Reading a nanobody's predicted grip on a glutaredoxin, one trial at a time

The target is a glutaredoxin family protein from Weissella viridescens, and the sequence shown may be one domain of it.

Target sequence: MEVTVYSKNNCGKCSFVKNNLKQFGVDFKEINVDEDDKERAKLNAKGISSMPYVEYEGGSFTGVDIIGLKAIKELANDL

Starting nanobody, numbered straight through from its first residue: QVQLQESGGGLVQPGGSLRLSCAASGSAISDYNMGWYRQPPGKQREWVATIFQDGDIVYADSVKGRFAISRDNAKNTVYLQMNDLKPEDTAVYYCNAQRDDRESWGQGTQVTVSS

Predicted structure:
């Protein structure tokens, strides 16, 4: 399962989400949109301007979404 | 490096209230995600509440509506107001400060809810 976390600089919520995924033992790719104008533009085209933004096989969410984080944990544990 | 010390734990009857405090030193708490975790007897430590650097707050479902996290940046202190306490709230409560990939933990304060 591939999980992508889009983040920005100085983002406490981004850190919280990443630490939760680490505690779940979930590998993830991080894309910092303050360091990647191409990726920021792709998110803006989708109407996404708020970080963190998390994508996984089961869906996506913005911000701190406890239900979404649990869903990722459960999908990872089904392996 | 931030150092954390919890206080305010104790023995309380079901339905009672306690207010936990977490005094921080070494760094300003406004630079951190500040949180409370708890470890019930024989169980793994579980997340309770977080107040983010920007002031937004999230709670675990089990405590939502009963617990309130707050901070006082001038006193460099985080609080957890715990109301309508239940036996399942019995645990060692830990204060946590998180910044980037770093975490700091207090030593914990015991809360026991028993009739």
């Amino acid at each position: 399962m591939e999980v992508t976390v889009y983040s920005k600089n100085n983002c406490g919520k981004c850190s919280f989400v990443k630490n939760n995924l680490k505690q779940f033992g979930v590998d993830f790719k991080e894309i910092n949109v303050d360091e990647d104008d191409k990726e920021r533009a792709k998110l803006n085209a989708k109407g996404i301007s708020s970080m963190p933004y998390v994508e996984y096989e089961g869906g996506s969410f913005t911000g701190v979404d406890i239900i979404g984080l649990k869903a990722i944990k459960e999908l990872a544990n089904d392996l | 490096q931030v150092q954390l010390q919890e206080s305010g734990g104790g023995l309380v009857q079901p339905g009672g209230s306690l207010r936990l405090s977490c005094a921080a030193s070494g760094s300003a708490i406004s630079d951190y995600n500040m949180g409370w975790y708890r470890q019930p007897p024989g169980k793994q430590r579980e997340w309770v509440a977080t107040i983010f650097q920007d002031g937004d707050i999230v709670y675990a479902d089990s405590v939502k509506g009963r617990f309130a996290i707050s901070r006082d940046n001038a006193k460099n202190t985080v609080y957890l107001q715990m109301n309508d306490l239940k036996p399942e709230d019995t645990a060692v409560y830990y204060c946590n400060a998180q910044r980037d990939d770093r975490e700091s933990w207090g030593q914990g304060t015991q809360v026991t809810v028993s009739s």

Everything below, structures and outcomes alike, is computed by a prediction model; nothing has been measured at the bench.

Tell me plainly whether N33L + D101N helps or harms the nanobody's predicted binding. It harms it, plainly though not drastically, so the starting sequence remains the working design. In the start, the side chain of N33, in CDR1, hydrogen-bonds to the backbone of the target's G12 and packs against it. D101, in CDR3, only grazes the target's K22. With both mutations the model no longer places either residue confidently. Leucine cannot make N33's hydrogen bond, which may matter, but the two changes came together and can't be separated.

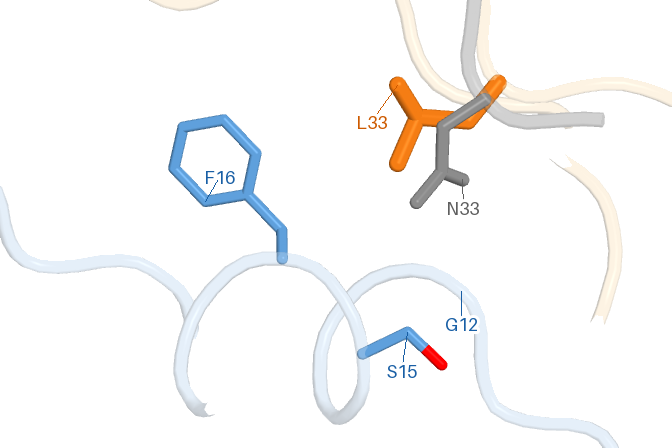
The N33L mutation in close-up, with the old side chain in gray, the new one in orange, and target residues G12, S15 and F16 in blue. Throughout, dashed lines are the polar contacts of just the one model drawn; some don't hold up in repeat predictions, and the text doesn't count them.

Is F52W likely to strengthen binding? No, the prediction is that it weakens it badly, and F52 stays. This CDR2 phenylalanine packs against the target's K13, F16 and V64. Tryptophan is also aromatic and nonpolar, yet the model finds no trustworthy placement for it. The likeliest reason is size: the spot may have no room for a bulkier ring.

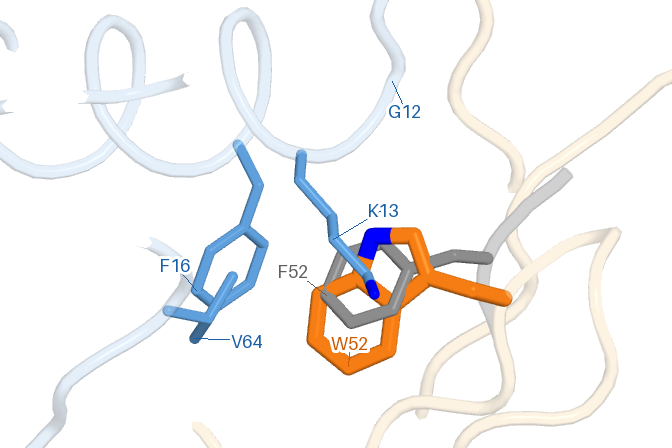
The F52W mutation in close-up, with target residues G12, K13, F16 and V64.

Does T50V + D56Q confer improved recognition of the target? Yes, predicted recognition plainly improves, and both CDR2 mutations join the working design. V50 packs on the target's F16 just as T50 did. Q56 gives up D56's salt bridge with K13, but its side chain hydrogen-bonds to K13 and to the backbone of V64. Elsewhere, the backbone of R45 now hydrogen-bonds to the target's Q23 and W47 bonds to N20, while Q98 loses its bond to the backbone of S15. The new hydrogen bonds may explain the gain, though this trial can't divide the credit.

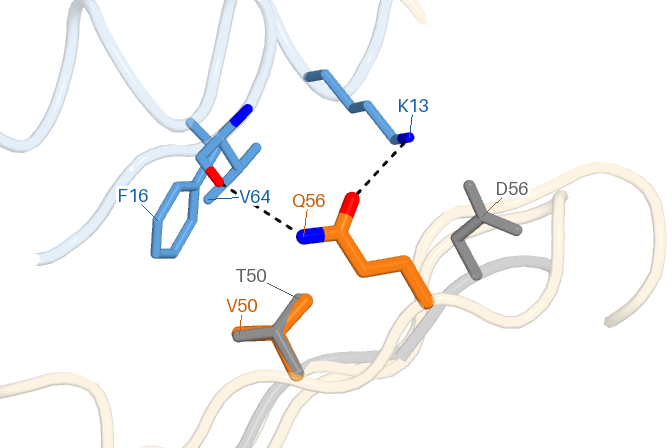
The T50V and D56Q mutations in close-up, with target residues K13, F16 and V64.

Is predicted binding lower or higher after Q98F? Neither; it is essentially the same, and Q98 stays. In the working design this CDR3 glutamine makes only light contact with the target's G12, S15, F16 and N19. Phenylalanine packs on G12, and the neighboring D100 gains a hydrogen bond to the backbone of C11. Those contacts look like gains, but they don't show why the prediction fails to move.

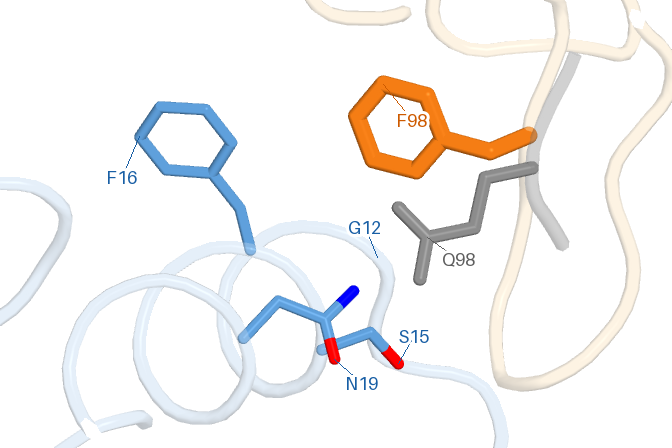
The Q98F mutation in close-up, with target residues G12, S15, F16 and N19.

Should the V50T variant, which undoes one of the two CDR2 mutations while keeping Q56, be considered a downgrade from the working design? Yes, and by the model's reckoning a large one, so V50 stays. Threonine still packs on the target's F16, but the hydrogen bonds from R45 to Q23 and from W47 to N20 disappear. A new salt bridge between D101 and K22 doesn't make up for it. Valine and threonine are close in size, so the likely difference is polarity: a fully nonpolar side chain seems to suit F16 better.

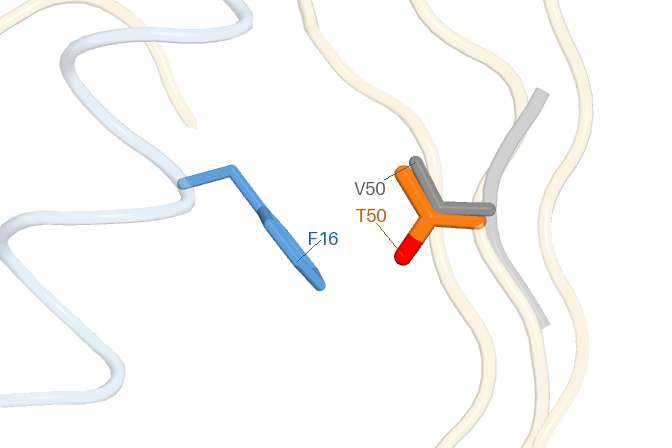
The V50T mutation in close-up, with target residue F16.

True or false: the N33D + F52M variant is predicted to bind the target less tightly than the working design does. True, and by a wide margin; neither mutation is kept. N33 had its hydrogen bond to the backbone of G12, and F52 its packing on K13, F16 and V64. In the variant, neither residue has a reliable position. Methionine is nonpolar but lacks an aromatic ring, which could be part of the trouble, though N33D may share the blame.

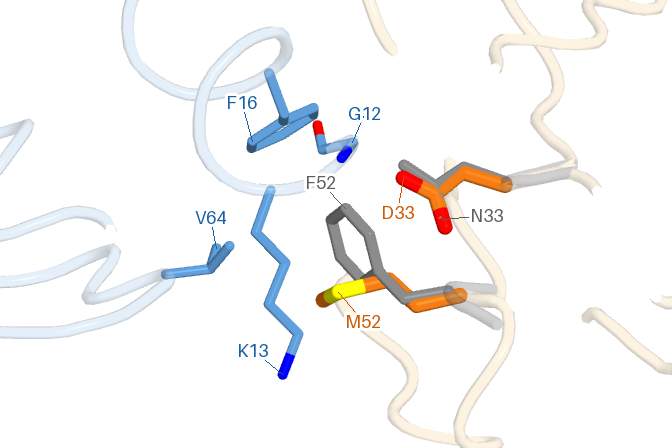
The N33D and F52M mutations in close-up, the variant laid onto the earlier design's pose, with target residues G12, K13, F16 and V64.

Does F52Y + D101E help or harm? It harms, with a large predicted loss, and the working design is unchanged. Tyrosine keeps the ring but adds a polar hydroxyl where F52 packs on K13, F16 and V64. Glutamate keeps the negative charge that D101 uses in a salt bridge with the target's K18, but is longer. The model can't place either new side chain with confidence. Added polarity at 52 or extra length at 101 could be the cause, and this pair doesn't say which.

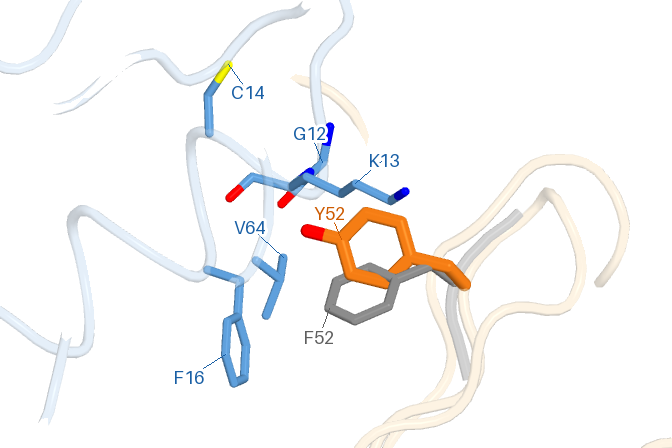
The F52Y mutation in close-up, the variant laid onto the earlier design's pose, with target residues G12, K13, C14, F16 and V64.

Is F52W + D100V likely to strengthen binding? No, it probably weakens it severely, and both original residues stay. The side chain of D100, in CDR3, hydrogen-bonds to the backbone of the target's N10 and packs there, while its own backbone bonds to S15. Valine's side chain cannot hydrogen-bond, and neither new residue settles into a dependable position. F52W alone was already a large predicted loss on the starting design, so this trial says little about D100V by itself.

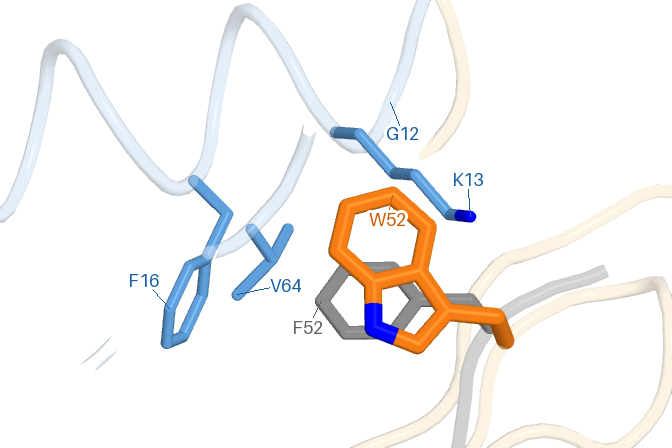
The F52W mutation in close-up, the variant laid onto the earlier design's pose, with target residues G12, K13, F16 and V64.

Does F52E improve recognition of the target? No, predicted recognition worsens greatly, and F52 stays. With K13 nearby, a negative charge might sound attractive. The model nonetheless gives no firm placement for the glutamate. A charged side chain is probably a poor match for the nonpolar F16 and V64 that F52 packs against.

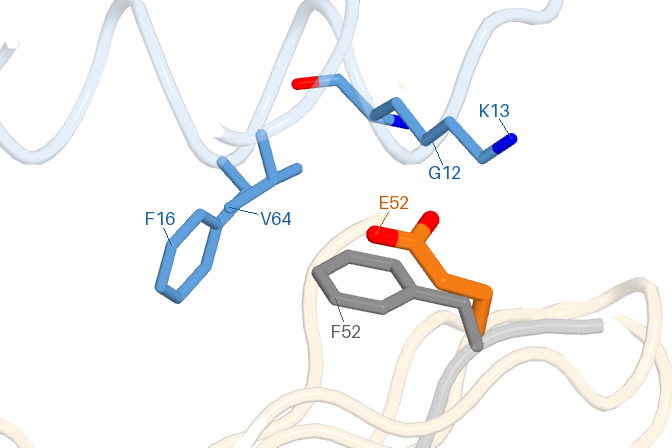
The F52E mutation in close-up, with target residues G12, K13, F16 and V64.

After F52R, is binding expected to be lower or higher? Lower, by a lot, so the phenylalanine holds its place. Arginine brings a positive charge close to the target's own positive K13, as well as to the nonpolar F16 and V64. Its position can't be modelled confidently either, and charge is again the likely problem.

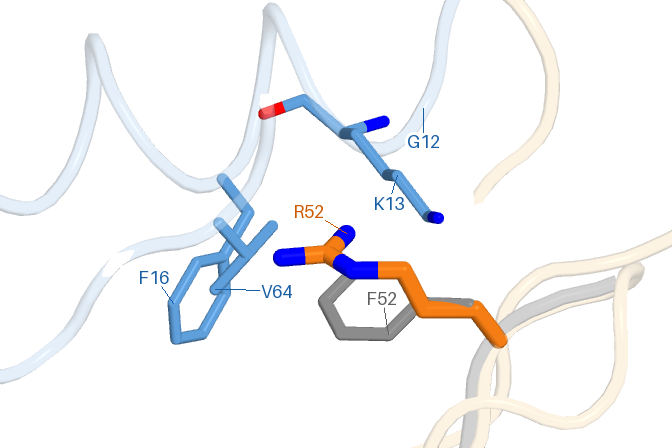
The F52R mutation in close-up, the variant laid onto the earlier design's pose, with target residues G12, K13, F16 and V64.

We would like to know whether the D101Q variant should be considered a downgrade from the working design. Yes, a plain one by prediction, and D101 stays. The aspartate forms a salt bridge with the target's K18, whereas the glutamine holds no lasting contact with the target. Glutamine is polar but uncharged, so the lost charge pairing is a reasonable explanation.

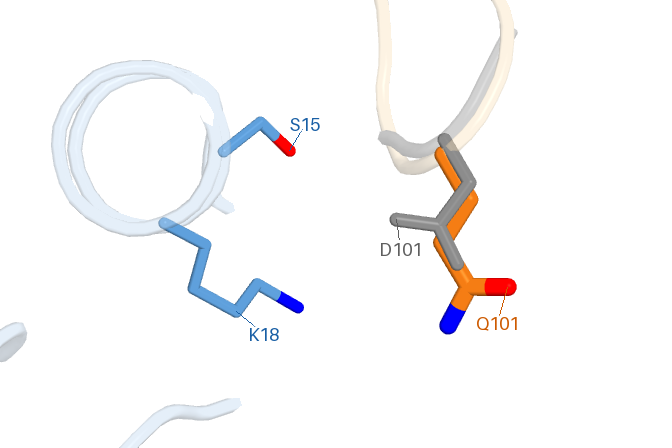
The D101Q mutation in close-up, with target residues S15 and K18.

True or false: the Q56W variant is predicted to bind less tightly than the working design. True, and far less tightly, so Q56 stays. Tryptophan packs on the target's K13 and V64 but loses glutamine's hydrogen bonds to K13 and to the backbone of V64. F52 also comes to pack on G12, and E103 gains a hydrogen bond to N19. Those additions don't rescue the prediction, perhaps because a large ring can't replace the polar contacts.

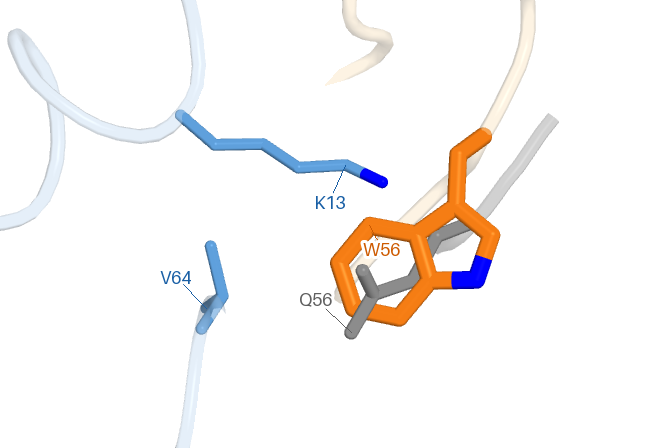
The Q56W mutation in close-up, with target residues K13 and V64.

Would D54N help or harm? Harm, and heavily, according to the model; D54 remains. This CDR2 aspartate makes a salt bridge with the target's K13. Asparagine is nearly the same size but carries no charge, and its placement is uncertain. Losing the negative charge is the likeliest reason.

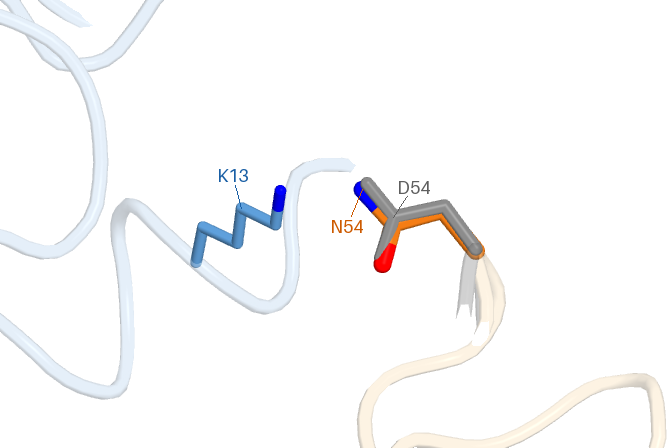
The D54N mutation in close-up, the variant laid onto the earlier design's pose, with target residue K13.

Is E103P likely to strengthen binding? Yes, the prediction is plainly better, and P103 enters the working design. E103, late in CDR3, only brushes the target's N19, and proline makes no steady contact at all. The visible change is at D101, which now hydrogen-bonds to S15 through both its backbone and its side chain, although it also sits near the like-charged E30. The benefit may therefore be indirect, through the rest of the loop.

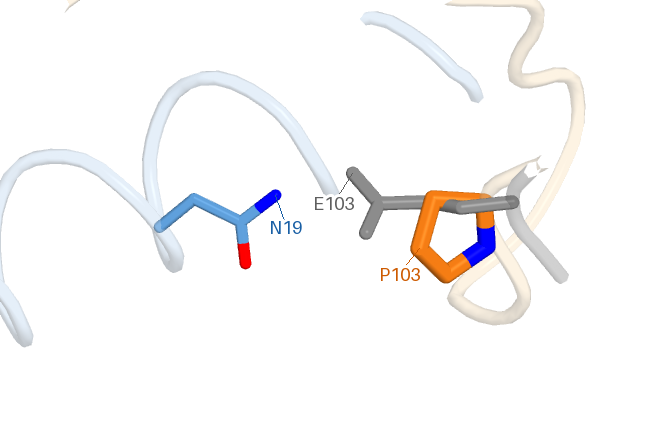
The E103P mutation in close-up, with target residue N19.

Does Q98F, tried again now that P103 is in place, confer improved recognition? Yes, predicted recognition plainly improves, and F98 is carried forward. Q98 was packing on the target's S15; F98 packs on G12 and F16 instead. N33 loses its packing on G12, and D101 is no longer close to E30. When the same mutation was neutral earlier, F98 packed on G12 but not F16, so the added contact between two aromatic side chains may be what counts.

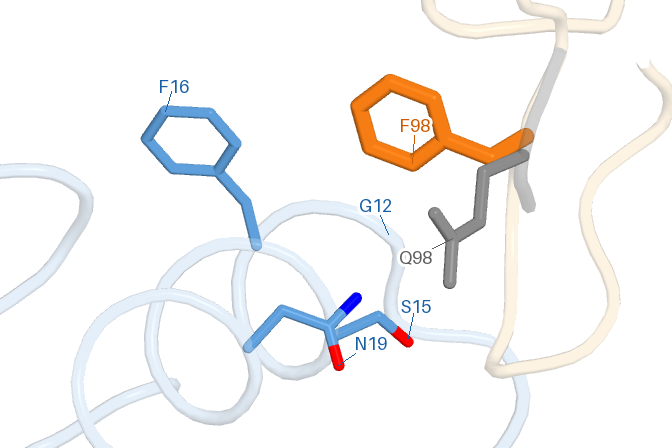
The Q98F mutation in close-up, with target residues G12, S15, F16 and N19.

Is predicted binding lower or higher after D101L? Lower, plainly, and D101 stays. The aspartate has its two hydrogen bonds to S15 and its salt bridge with K18; leucine keeps no steady contact with the target. R99 also loses a backbone-to-backbone hydrogen bond with C11, while V58 gains packing on F16. A nonpolar side chain can't pair with a lysine's charge, which probably explains much of the loss.

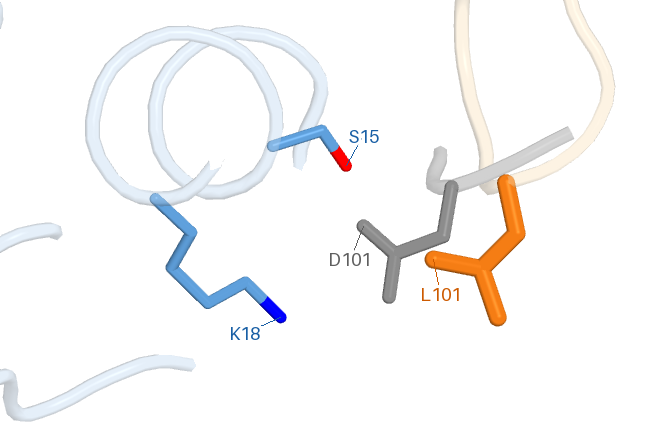
The D101L mutation in close-up, with target residues S15 and K18.

The best design overall carries T50V, D56Q, Q98F and E103P, and is predicted to be far better than the start.

Best design: QVQLQESGGGLVQPGGSLRLSCAASGSAISDYNMGWYRQPPGKQREWVAVIFQDGQIVYADSVKGRFAISRDNAKNTVYLQMNDLKPEDTAVYYCNAFRDDRPSWGQGTQVTVSS

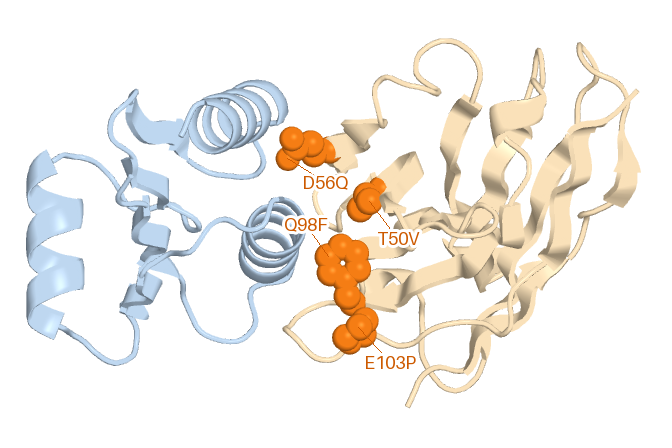
The whole complex, with the target in pale blue, the nanobody in pale orange, and the side chains that differ from the start as orange spheres.

What does this target want from a binder? The predictions favor a nonpolar center bordered by well-placed charges. Around the target's F16, they favor phenylalanine at 52 and valine at 50. At 52, tryptophan, glutamate and arginine each failed alone in the model, while methionine and tyrosine were tried only in pairs, so the case against those two is weaker. Phenylalanine at 98 also looks useful, but its benefit appeared only once P103 was present.

The target's lysines call for negative charge in particular places: aspartate at 54 for K13, and aspartate at 101 for K18. Neutral replacements are best avoided at both. Glutamate at 101 remains unsettled, because it was tried only alongside F52Y. At 56, glutamine's hydrogen bonds look better than tryptophan's bulk, though D56Q was never tested apart from T50V. Changes at 33 and 100 came only in pairs, so their own effects stay open. Proline at 103 is favored without touching the target steadily, a reminder that a residue can matter through its neighbors.